# Designing a minibinder against a ComF family protein

The site on this ComF family protein from Lactobacillaceae mixes oily leucine, valine and phenylalanine side chains with amides and charges of both signs. A binder has to cover the former while leaving the latter either water or a suitable partner.

Target sequence: MLHNRSLLAYNEATKQFMQQYKFAGDFRLRQVFSDELRHLINDLHADLIIPIPVNEYTWKTRGFNQVVGMLNNINYENLLISKNNNQHKLQSHKKRYERLFTKQPFKLGDQSLKKIKDKKIILVDDVYTTGRTLYHAADLVQSCQPSELMSVTLAR

Starting binder, 90 residues: SIERFTPGMSEEEAFEIVKAQLEEPVDDDFLRDIARIVLAGLRRGLSADEAMRRLKRLAKEKRASAPQRRAVMYAGILYALAEKRRKAQQ

A model of the two together, with the target as the first chain:
């Protein structure tokens, strides 16, 4: 079970704000939460902070990782990498089945085992809804045998 | 739908809008301090960054509890949304 801590409820106001921040590309909005997110993460005394990455399409259209943009004055490591071609080639019945069974969208970066093993790890993301993204990330990180693994999000 | 900060709203309206976001009790005096800062910022046309700086100063001066700091964050969100709407209308 992946434990999660969040700053705010995912209500209509936070939903609209996240739409402005991450989809309209308003990078200025990152500062609204940075201090409080830093305080929450620091109070957990983790050894390693790993943000959820954005995929190549999001990077090209938005130009920033919305999670990283809120991690002001926090040492983090980009050990999770989005698979560039995790999208299916065509919409067939077999490809439709694969969409119904969520595929692992991430891979670990170099030296992840030695950086993660026996460490307290926090995964950071912007919103916790179903937890599917965080569970996929947690599956990879757990394979490196951390001493503890939890998540922090802006909203839930 | 969410309620919106607007420059013409009363202090009582701003107070009620922030209070409606909360999942936990926060004292009314603190929420009214938030409302006053929001209204002053809207009337002066302050950016969301400037308004948030003022809201964070209130939280520091009051040694705000975690629920009070969350109320500040909701107010900052609503202010930023109001700033965006104001700029889209110019």
């Amino acid at each position: 079970m992946l434990h999660n801590r969040s700053l705010l409820a995912y209500n209509e106001a936070t939903k609209q704000f996240m739409q402005q921040y991450k989809f309209a590309g308003d990078f200025r909005l990152r500062q609204v939460f940075s201090d409080e997110l830093r305080h929450l993460i620091n109070d957990l005394h983790a050894d390693l902070i790993i943000p959820i990455p954005v995929n190549e399409y999001t990077w090209k259209t938005r130009g920033f990782n919305q999670v990283v943009g809120m991690l002001n004055n926090i040492n983090y490591e980009n050990l999770l990498i989005s698979k560039n071609n995790n999208q299916h080639k065509l919409q067939s019945h077999k490809k439709r089945y694969e969409r119904l069974f969520t595929k692992q969208p991430f891979k670990l970066g170099d030296q992840s085992l030695k950086k993660i093993k026996d460490k307290k790890i926090i995964l950071v993301d912007d919103v916790y809804t179903t937890g599917r993204t965080l569970y996929h990330a947690a599956d990879l990180v757990q394979s490196c045998q951390p001493s503890e693994l939890m998540s922090v999000t802006l909203a839930r | 739908s969410i309620e919106r900060f607007t420059p013409g709203m009363s202090e009582e309206e701003a107070f009620e809008i922030v209070k409606a976001q909360l999942e936990e009790p926060v004292d009314d005096d603190f929420l009214r301090d938030i409302a006053r800062i929001v209204l002053a910022g809207l009337r002066r046309g302050l950016s969301a960054d400037e308004a948030m700086r003022r809201l964070k100063r209130l939280a520091k001066e009051k040694r705000a509890s975690a629920p009070q700091r969350r109320a500040v964050m909701y107010a900052g969100i609503l202010y930023a949304l109001a700033e965006k709407r104001r700029k889209a209308q110019q």

Every structure and every effect on binding described here is computed rather than measured. Each variant is built on the running best and compared with it. Residues belong to the binder unless marked as the target's.

1. With Tyr74Lys/Lys84Arg, would the binder hold the target more firmly? In helix 4, Tyr74 lies against target Leu8 and hydrogen-bonds to the backbone of target Ala9, while Lys84 meets target Gln20. No, far less firmly, by prediction. No reliable bound arrangement emerges. Losing the ring and its hydrogen bond seems the likelier cause, though the replacements are not separated.

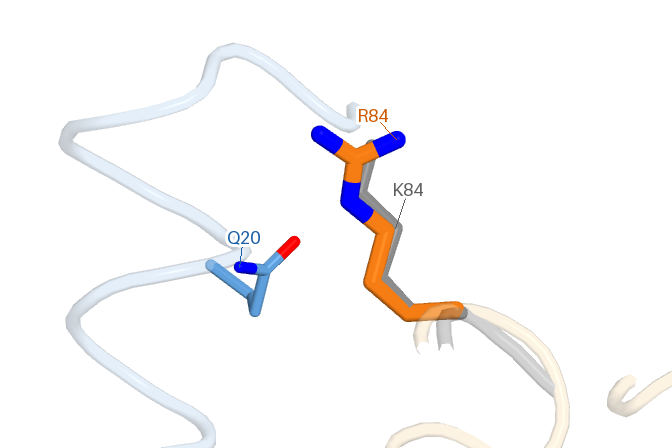
Lys84Arg beside target Gln20, laid onto the earlier design's pose, with the old side chain gray, the new one orange and the target blue. Here and below, any dashes link polar atoms that lie close in one sampled model; a bond that most other predictions lack is treated as absent in the text.

2. Does binding drop with Arg44Glu, which reverses a charge in helix 2 that has no lasting target contact? No, predicted binding holds steady. The glutamate finds no partner either, which probably explains the indifference. The starting design remains the running best.

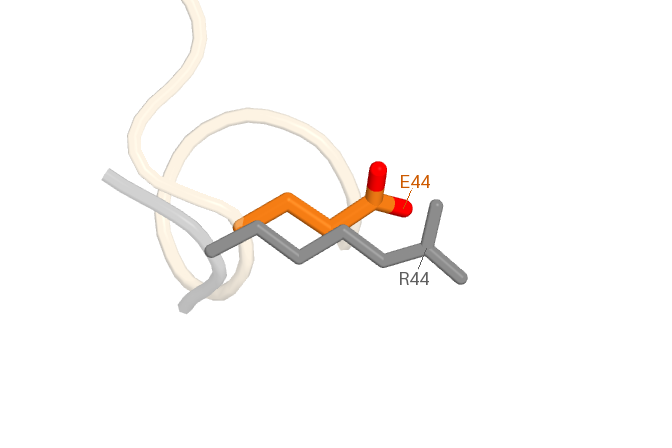
Arg44Glu, with no target residue near enough to draw.

3. What is the effect of Glu23Asp/Met73Gly? Loop residue Glu23 rests on target Ala9, and Met73 in helix 4 nestles among target Leu7, Leu8, Phe33 and Glu36. Negative, and the predicted loss is large. Asp23 only grazes target Ala9, and Gly73 hardly reaches target Phe33. Glycine probably leaves a hydrophobic patch uncovered and may also loosen the helix.

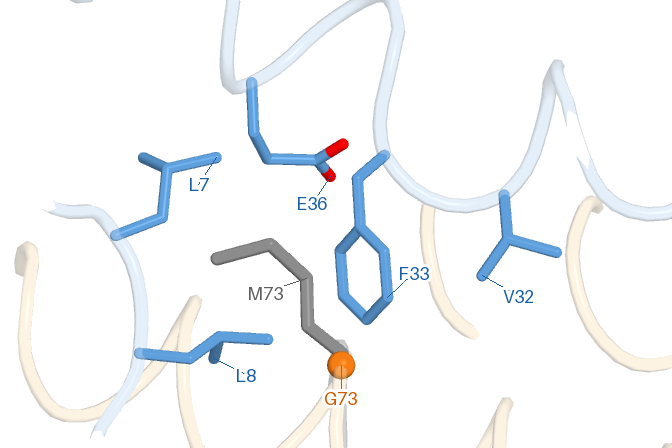
Met73Gly with target Leu7, Leu8, Val32, Phe33 and Glu36.

4. Would Arg69Glu/Leu81Val give a firmer hold? In helix 4, Arg69 forms a salt bridge with target Glu36, and Leu81 leans on target Gln16. No, the modelled hold is weaker. Val81 touches target Gln16 and Gln20, but Glu69 has no steady partner, and Met52 loses target Val32. Putting an acid where a base paired with another acid plausibly contributes.

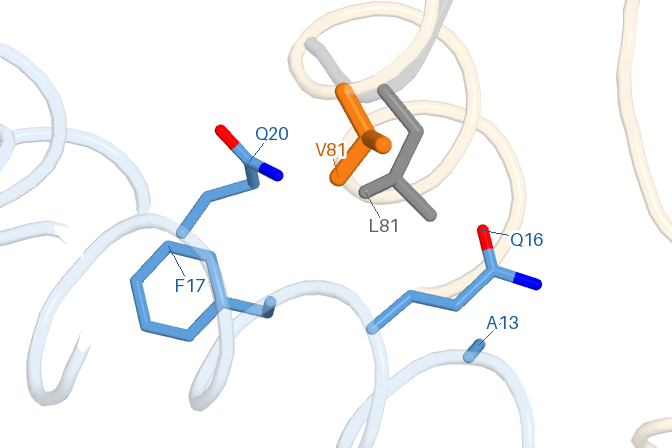
Leu81Val with target Ala13, Gln16, Phe17 and Gln20.

5. Judge Arg44Glu/Val72Ile, at positions in helices 2 and 4 that lack steady target contacts: does binding drop? No, predicted binding climbs, and both replacements enter the running best. Neither new side chain engages the target, so contacts do not explain the gain. Since Arg44Glu alone is neutral, Val72Ile probably matters, by itself or in combination.

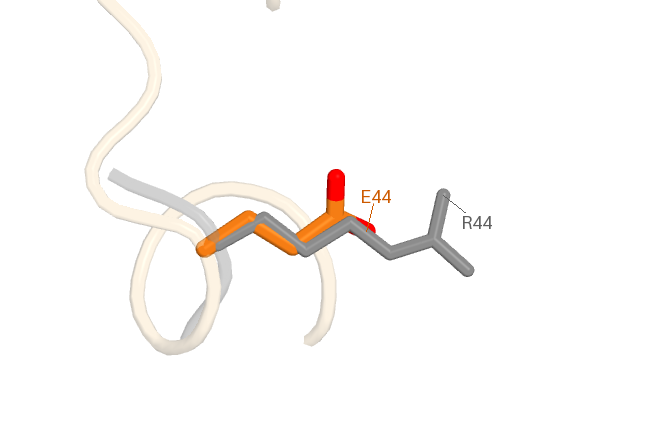
Arg44Glu, with no target residue within drawing range.

6. What does Glu23Ile/Lys56Ile do to binding? Glu23 touches target Ala9, while Lys56 in helix 3 pairs with target Asp35 and hydrogen-bonds to the backbone of target Gln31. The predicted effect is strongly negative, with no dependable placement of the binder. Isoleucine can supply neither of the lysine's polar interactions, though the loop replacement may share the blame.

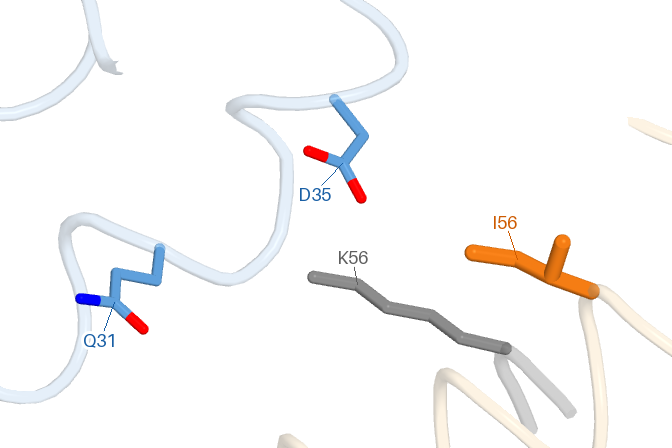
Lys56Ile with target Gln31 and Asp35.

7. Would the binder grip more firmly with Glu3Arg/Ala48Leu? Loop residue Glu3 has no steady contact, and Ala48 in helix 3 just brushes target Leu29. Yes, the computed grip is firmer, and both replacements carry forward. Leu48 reaches target Arg28, while Arg3 stays unengaged. Hydrogen bonds appear between Arg4 and target Gln16, and between the Ala80 backbone and target Tyr21. The larger leucine may fill space that alanine leaves open.

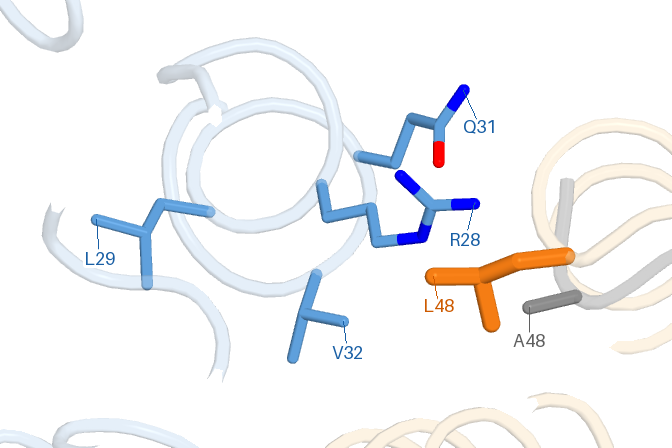
Ala48Leu with target Arg28, Leu29, Gln31 and Val32.

8. Does binding fall with Val18Ile/Arg69Lys? Val18 in helix 1 has no regular target partner, while Arg69 both presses against target Glu36 and forms a salt bridge with it. No, predicted binding rises, making this the running best. Ile18 gains no contact, and Lys69 touches target Glu36 without the bridge. Leu48 shifts from target Arg28 to target Leu29 and Val32, a better hydrophobic match that may help, although Arg70 and Ile77 lose some packing.

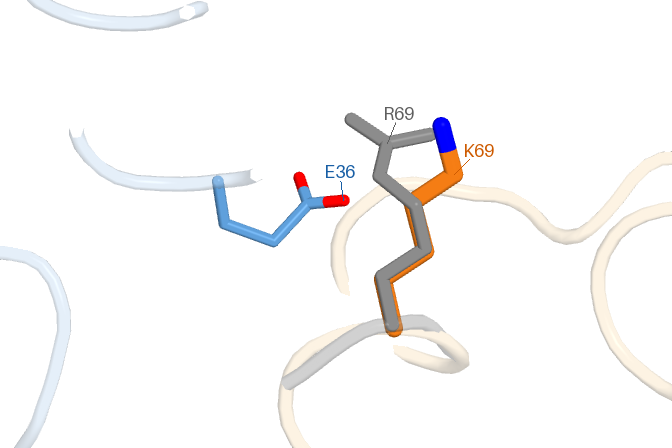
Arg69Lys beside target Glu36.

9. How does Ile77Tyr/Lys87Tyr affect binding? In helix 4, Ile77 fits against target Ala13, Thr14 and Phe17, and Lys87 sits near the similarly charged target Arg28. Negatively, by a wide predicted margin. No convincing complex forms in the model. Tyrosine may be too bulky at position 77, outweighing any relief of repulsion at 87.

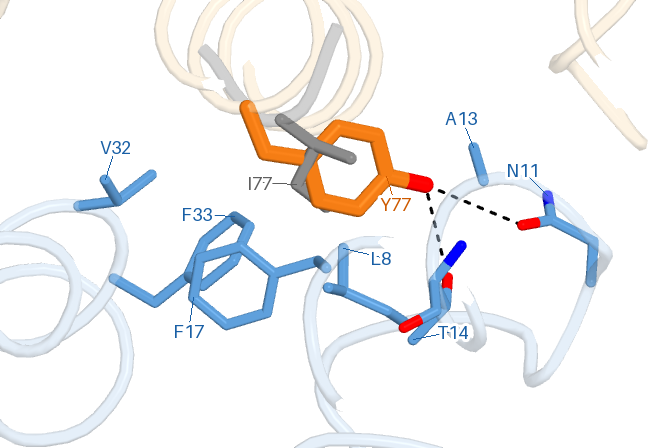
Ile77Tyr with target residues including Ala13, Thr14, Phe17 and Phe33.

10. Would Met73Tyr/Glu83Gln tighten the hold? Met73 now contacts target Leu7, Leu8, Val32, Phe33 and Glu36, and Glu83 in helix 4 forms a salt bridge with target Arg28. No, the expected hold is much looser. Tyr73 lacks the contacts with target Leu7 and Val32, Gln83 loses the bridge, and nearby hydrogen bonds rearrange. Either a poorly fitting ring or the missing charge could be responsible.

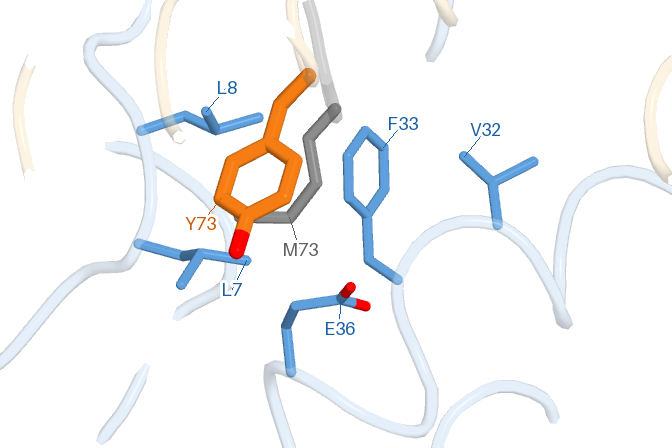
Met73Tyr with target Leu7, Leu8, Val32, Phe33 and Glu36.

11. Judge Ser1Arg/Met73Tyr: does binding drop? Ser1, at the chain's tip, has no steady contact, while Met73 covers the patch around target Leu8 and Phe33. Yes, predicted binding drops sharply, and the binder's position becomes uncertain. Tyr73 is common to this variant and the previous one, suggesting that a rigid ring cannot stand in for flexible methionine.

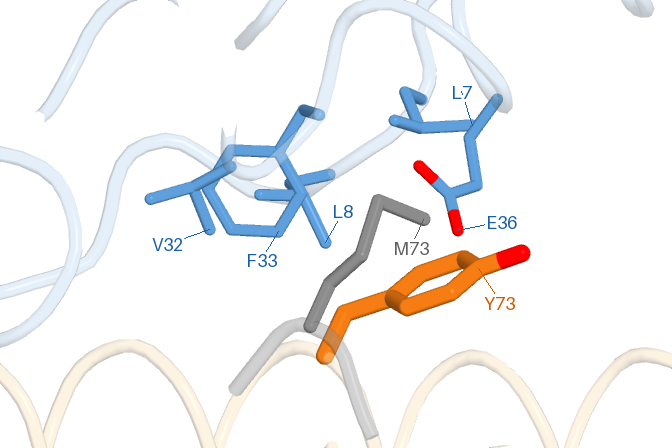
Met73Tyr amid target Leu7, Leu8, Val32, Phe33 and Glu36.

12. What is the effect of Leu48Val/Arg70Lys? Leu48 lies on target Leu29 and Val32, and Arg70 in helix 4 skims target Leu7 and Leu8. Negative, in the prediction. Lys70 keeps those faint contacts, but Val48 retains only target Val32, and both Met52 and Lys56 lose target Gln31. Valine seems too short to seat helix 3 as well.

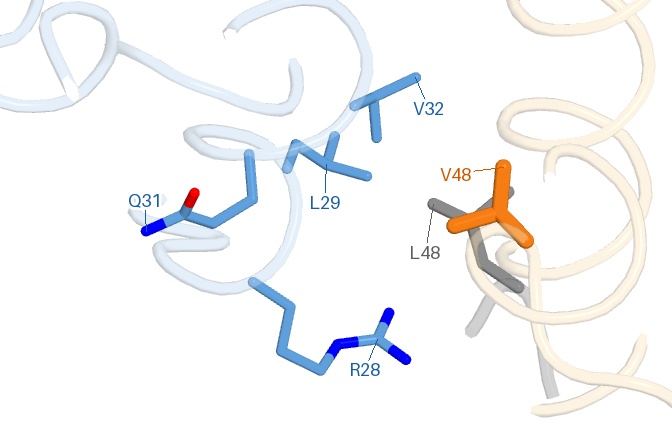
Leu48Val with target Arg28, Leu29, Gln31 and Val32.

13. With Gln21Asp/Tyr74Leu, would the binder hold more firmly? Gln21 in helix 1 hydrogen-bonds to target Asn11, and Tyr74 engages target Leu8 and the target's Ala9 backbone. No, far less firmly, as modelled. Asp21 scarcely reaches target Asn11 and Ala13, and Leu74 has no stable contact. Both shorter side chains give up a hydrogen bond, so both may contribute.

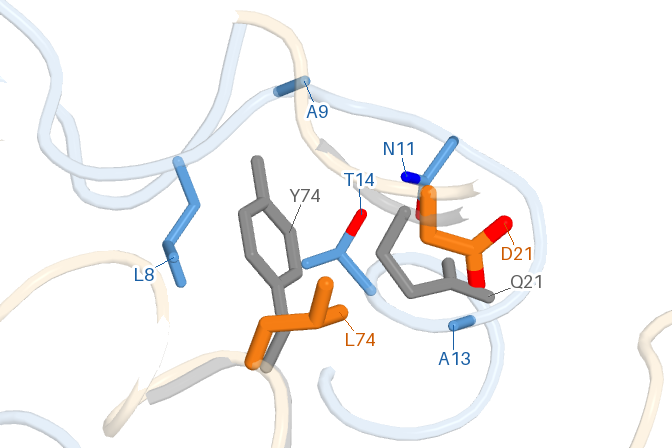
Tyr74Leu and Gln21Asp with target Leu8, Ala9, Asn11, Ala13 and Thr14.

14. Does binding decline with Met52Gln/Ile77Leu? Met52 in helix 3 covers target Gln31 and Val32, and Ile77 meets target Ala13, Thr14 and Phe17. Yes, predicted binding falls steeply. Gln52 trades its packing for a hydrogen bond to the target's Val32 backbone, while Leu77 keeps the old contacts and adds target Phe33. Gln21, Leu48 and Lys56 also lose interactions. Poorer hydrophobic cover from helix 3 is a plausible cause, but leucine's different branching may matter too.

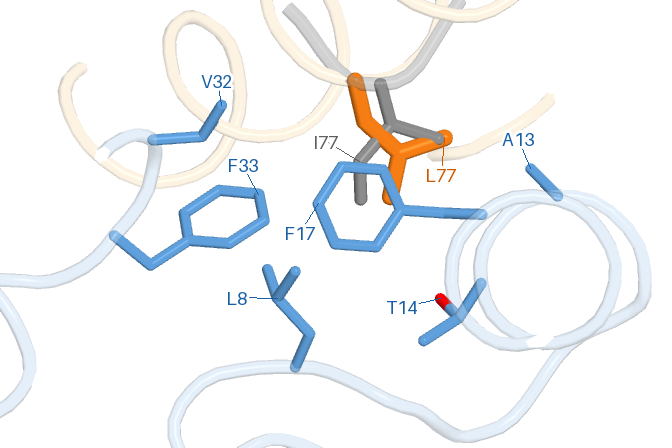
Ile77Leu with target Leu8, Ala13, Thr14, Phe17, Val32 and Phe33.

15. What is the effect of Glu83Gln alone, at the residue paired with target Arg28? Negative, and heavily so in the prediction. Gln83 makes no lasting contact. Because glutamine is nearly the same size as glutamate, the charge is probably what counts. This replacement could by itself account for the loss in variant 10.

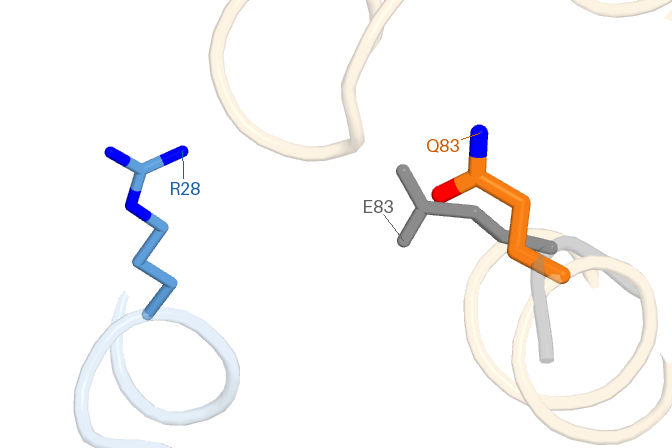
Glu83Gln beside target Arg28.

16. Would Glu23Phe/Lys84Ser, at the residues resting on target Ala9 and Gln20 respectively, strengthen the grip? No, the computed grip is far weaker. Both new side chains keep those partners, so their own contacts explain little. Gln21 loses its hydrogen bond to target Asn11 and Met52 leaves target Gln31, hinting at a wider shift.

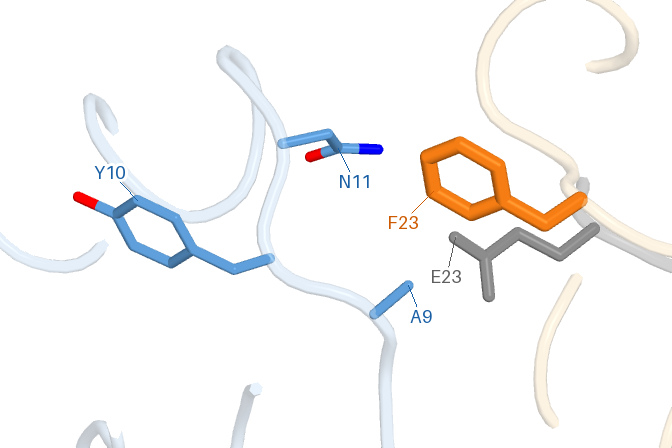
Glu23Phe with target Ala9, Tyr10 and Asn11.

17. Judge Arg3Glu, which restores the original residue at a loop position with no steady contact: does binding drop? No, predicted binding climbs, and the replacement is kept. Glu3 only brushes target Gln16, and Arg4 loses its hydrogen bond there, so contacts offer no clear reason. The result suggests that Ala48Leu supplies the gain in variant 7.

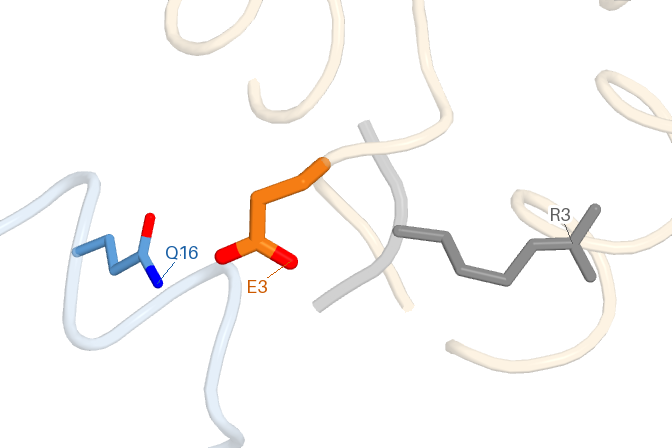
Arg3Glu beside target Gln16.

Variant 17 is the best overall. It carries Val18Ile/Arg44Glu/Ala48Leu/Arg69Lys/Val72Ile and is predicted to bind far better than the start, with a confidently modelled interface.

Final sequence: SIERFTPGMSEEEAFEIIKAQLEEPVDDDFLRDIARIVLAGLREGLSLDEAMRRLKRLAKEKRASAPQKRAIMYAGILYALAEKRRKAQQ

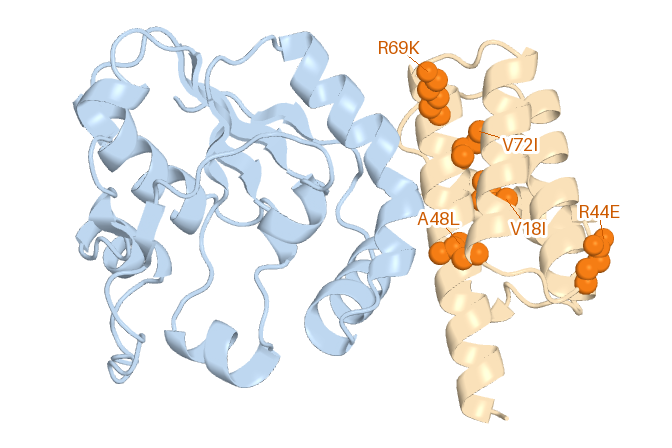
The final complex, with the target pale blue, the binder pale orange and side chains that differ from the start as orange spheres.

What does this target want from a binder? The predictions favor a hydrophobic core on helix 4: flexible Met73 against target Leu7, Leu8, Val32 and Phe33, branched Ile77 against target Ala13 and Phe17, and Tyr74 combining ring packing with a hydrogen bond to the target's Ala9 backbone. On helix 3, they favor the nonpolar reach of Leu48 and Met52 around target Val32.

At the rim, the clearest preference is for a negative charge at position 83, facing target Arg28. The favored designs also keep Lys56 by target Asp35, Gln21 by target Asn11, Glu23 on target Ala9, Lys84 on target Gln20 and a positive residue at 69 near target Glu36. Isoleucines at 18 and 72 accompany predicted gains without steady target contacts.

The predictions argue against neutralizing Glu83. Less certainly, since these replacements come in pairs, they also disfavor tyrosine at 73 or 77, glycine at 73, a shorter side chain at 48, a polar one at 52, an acid at 69, and giving up Glu23, Lys56 or Tyr74.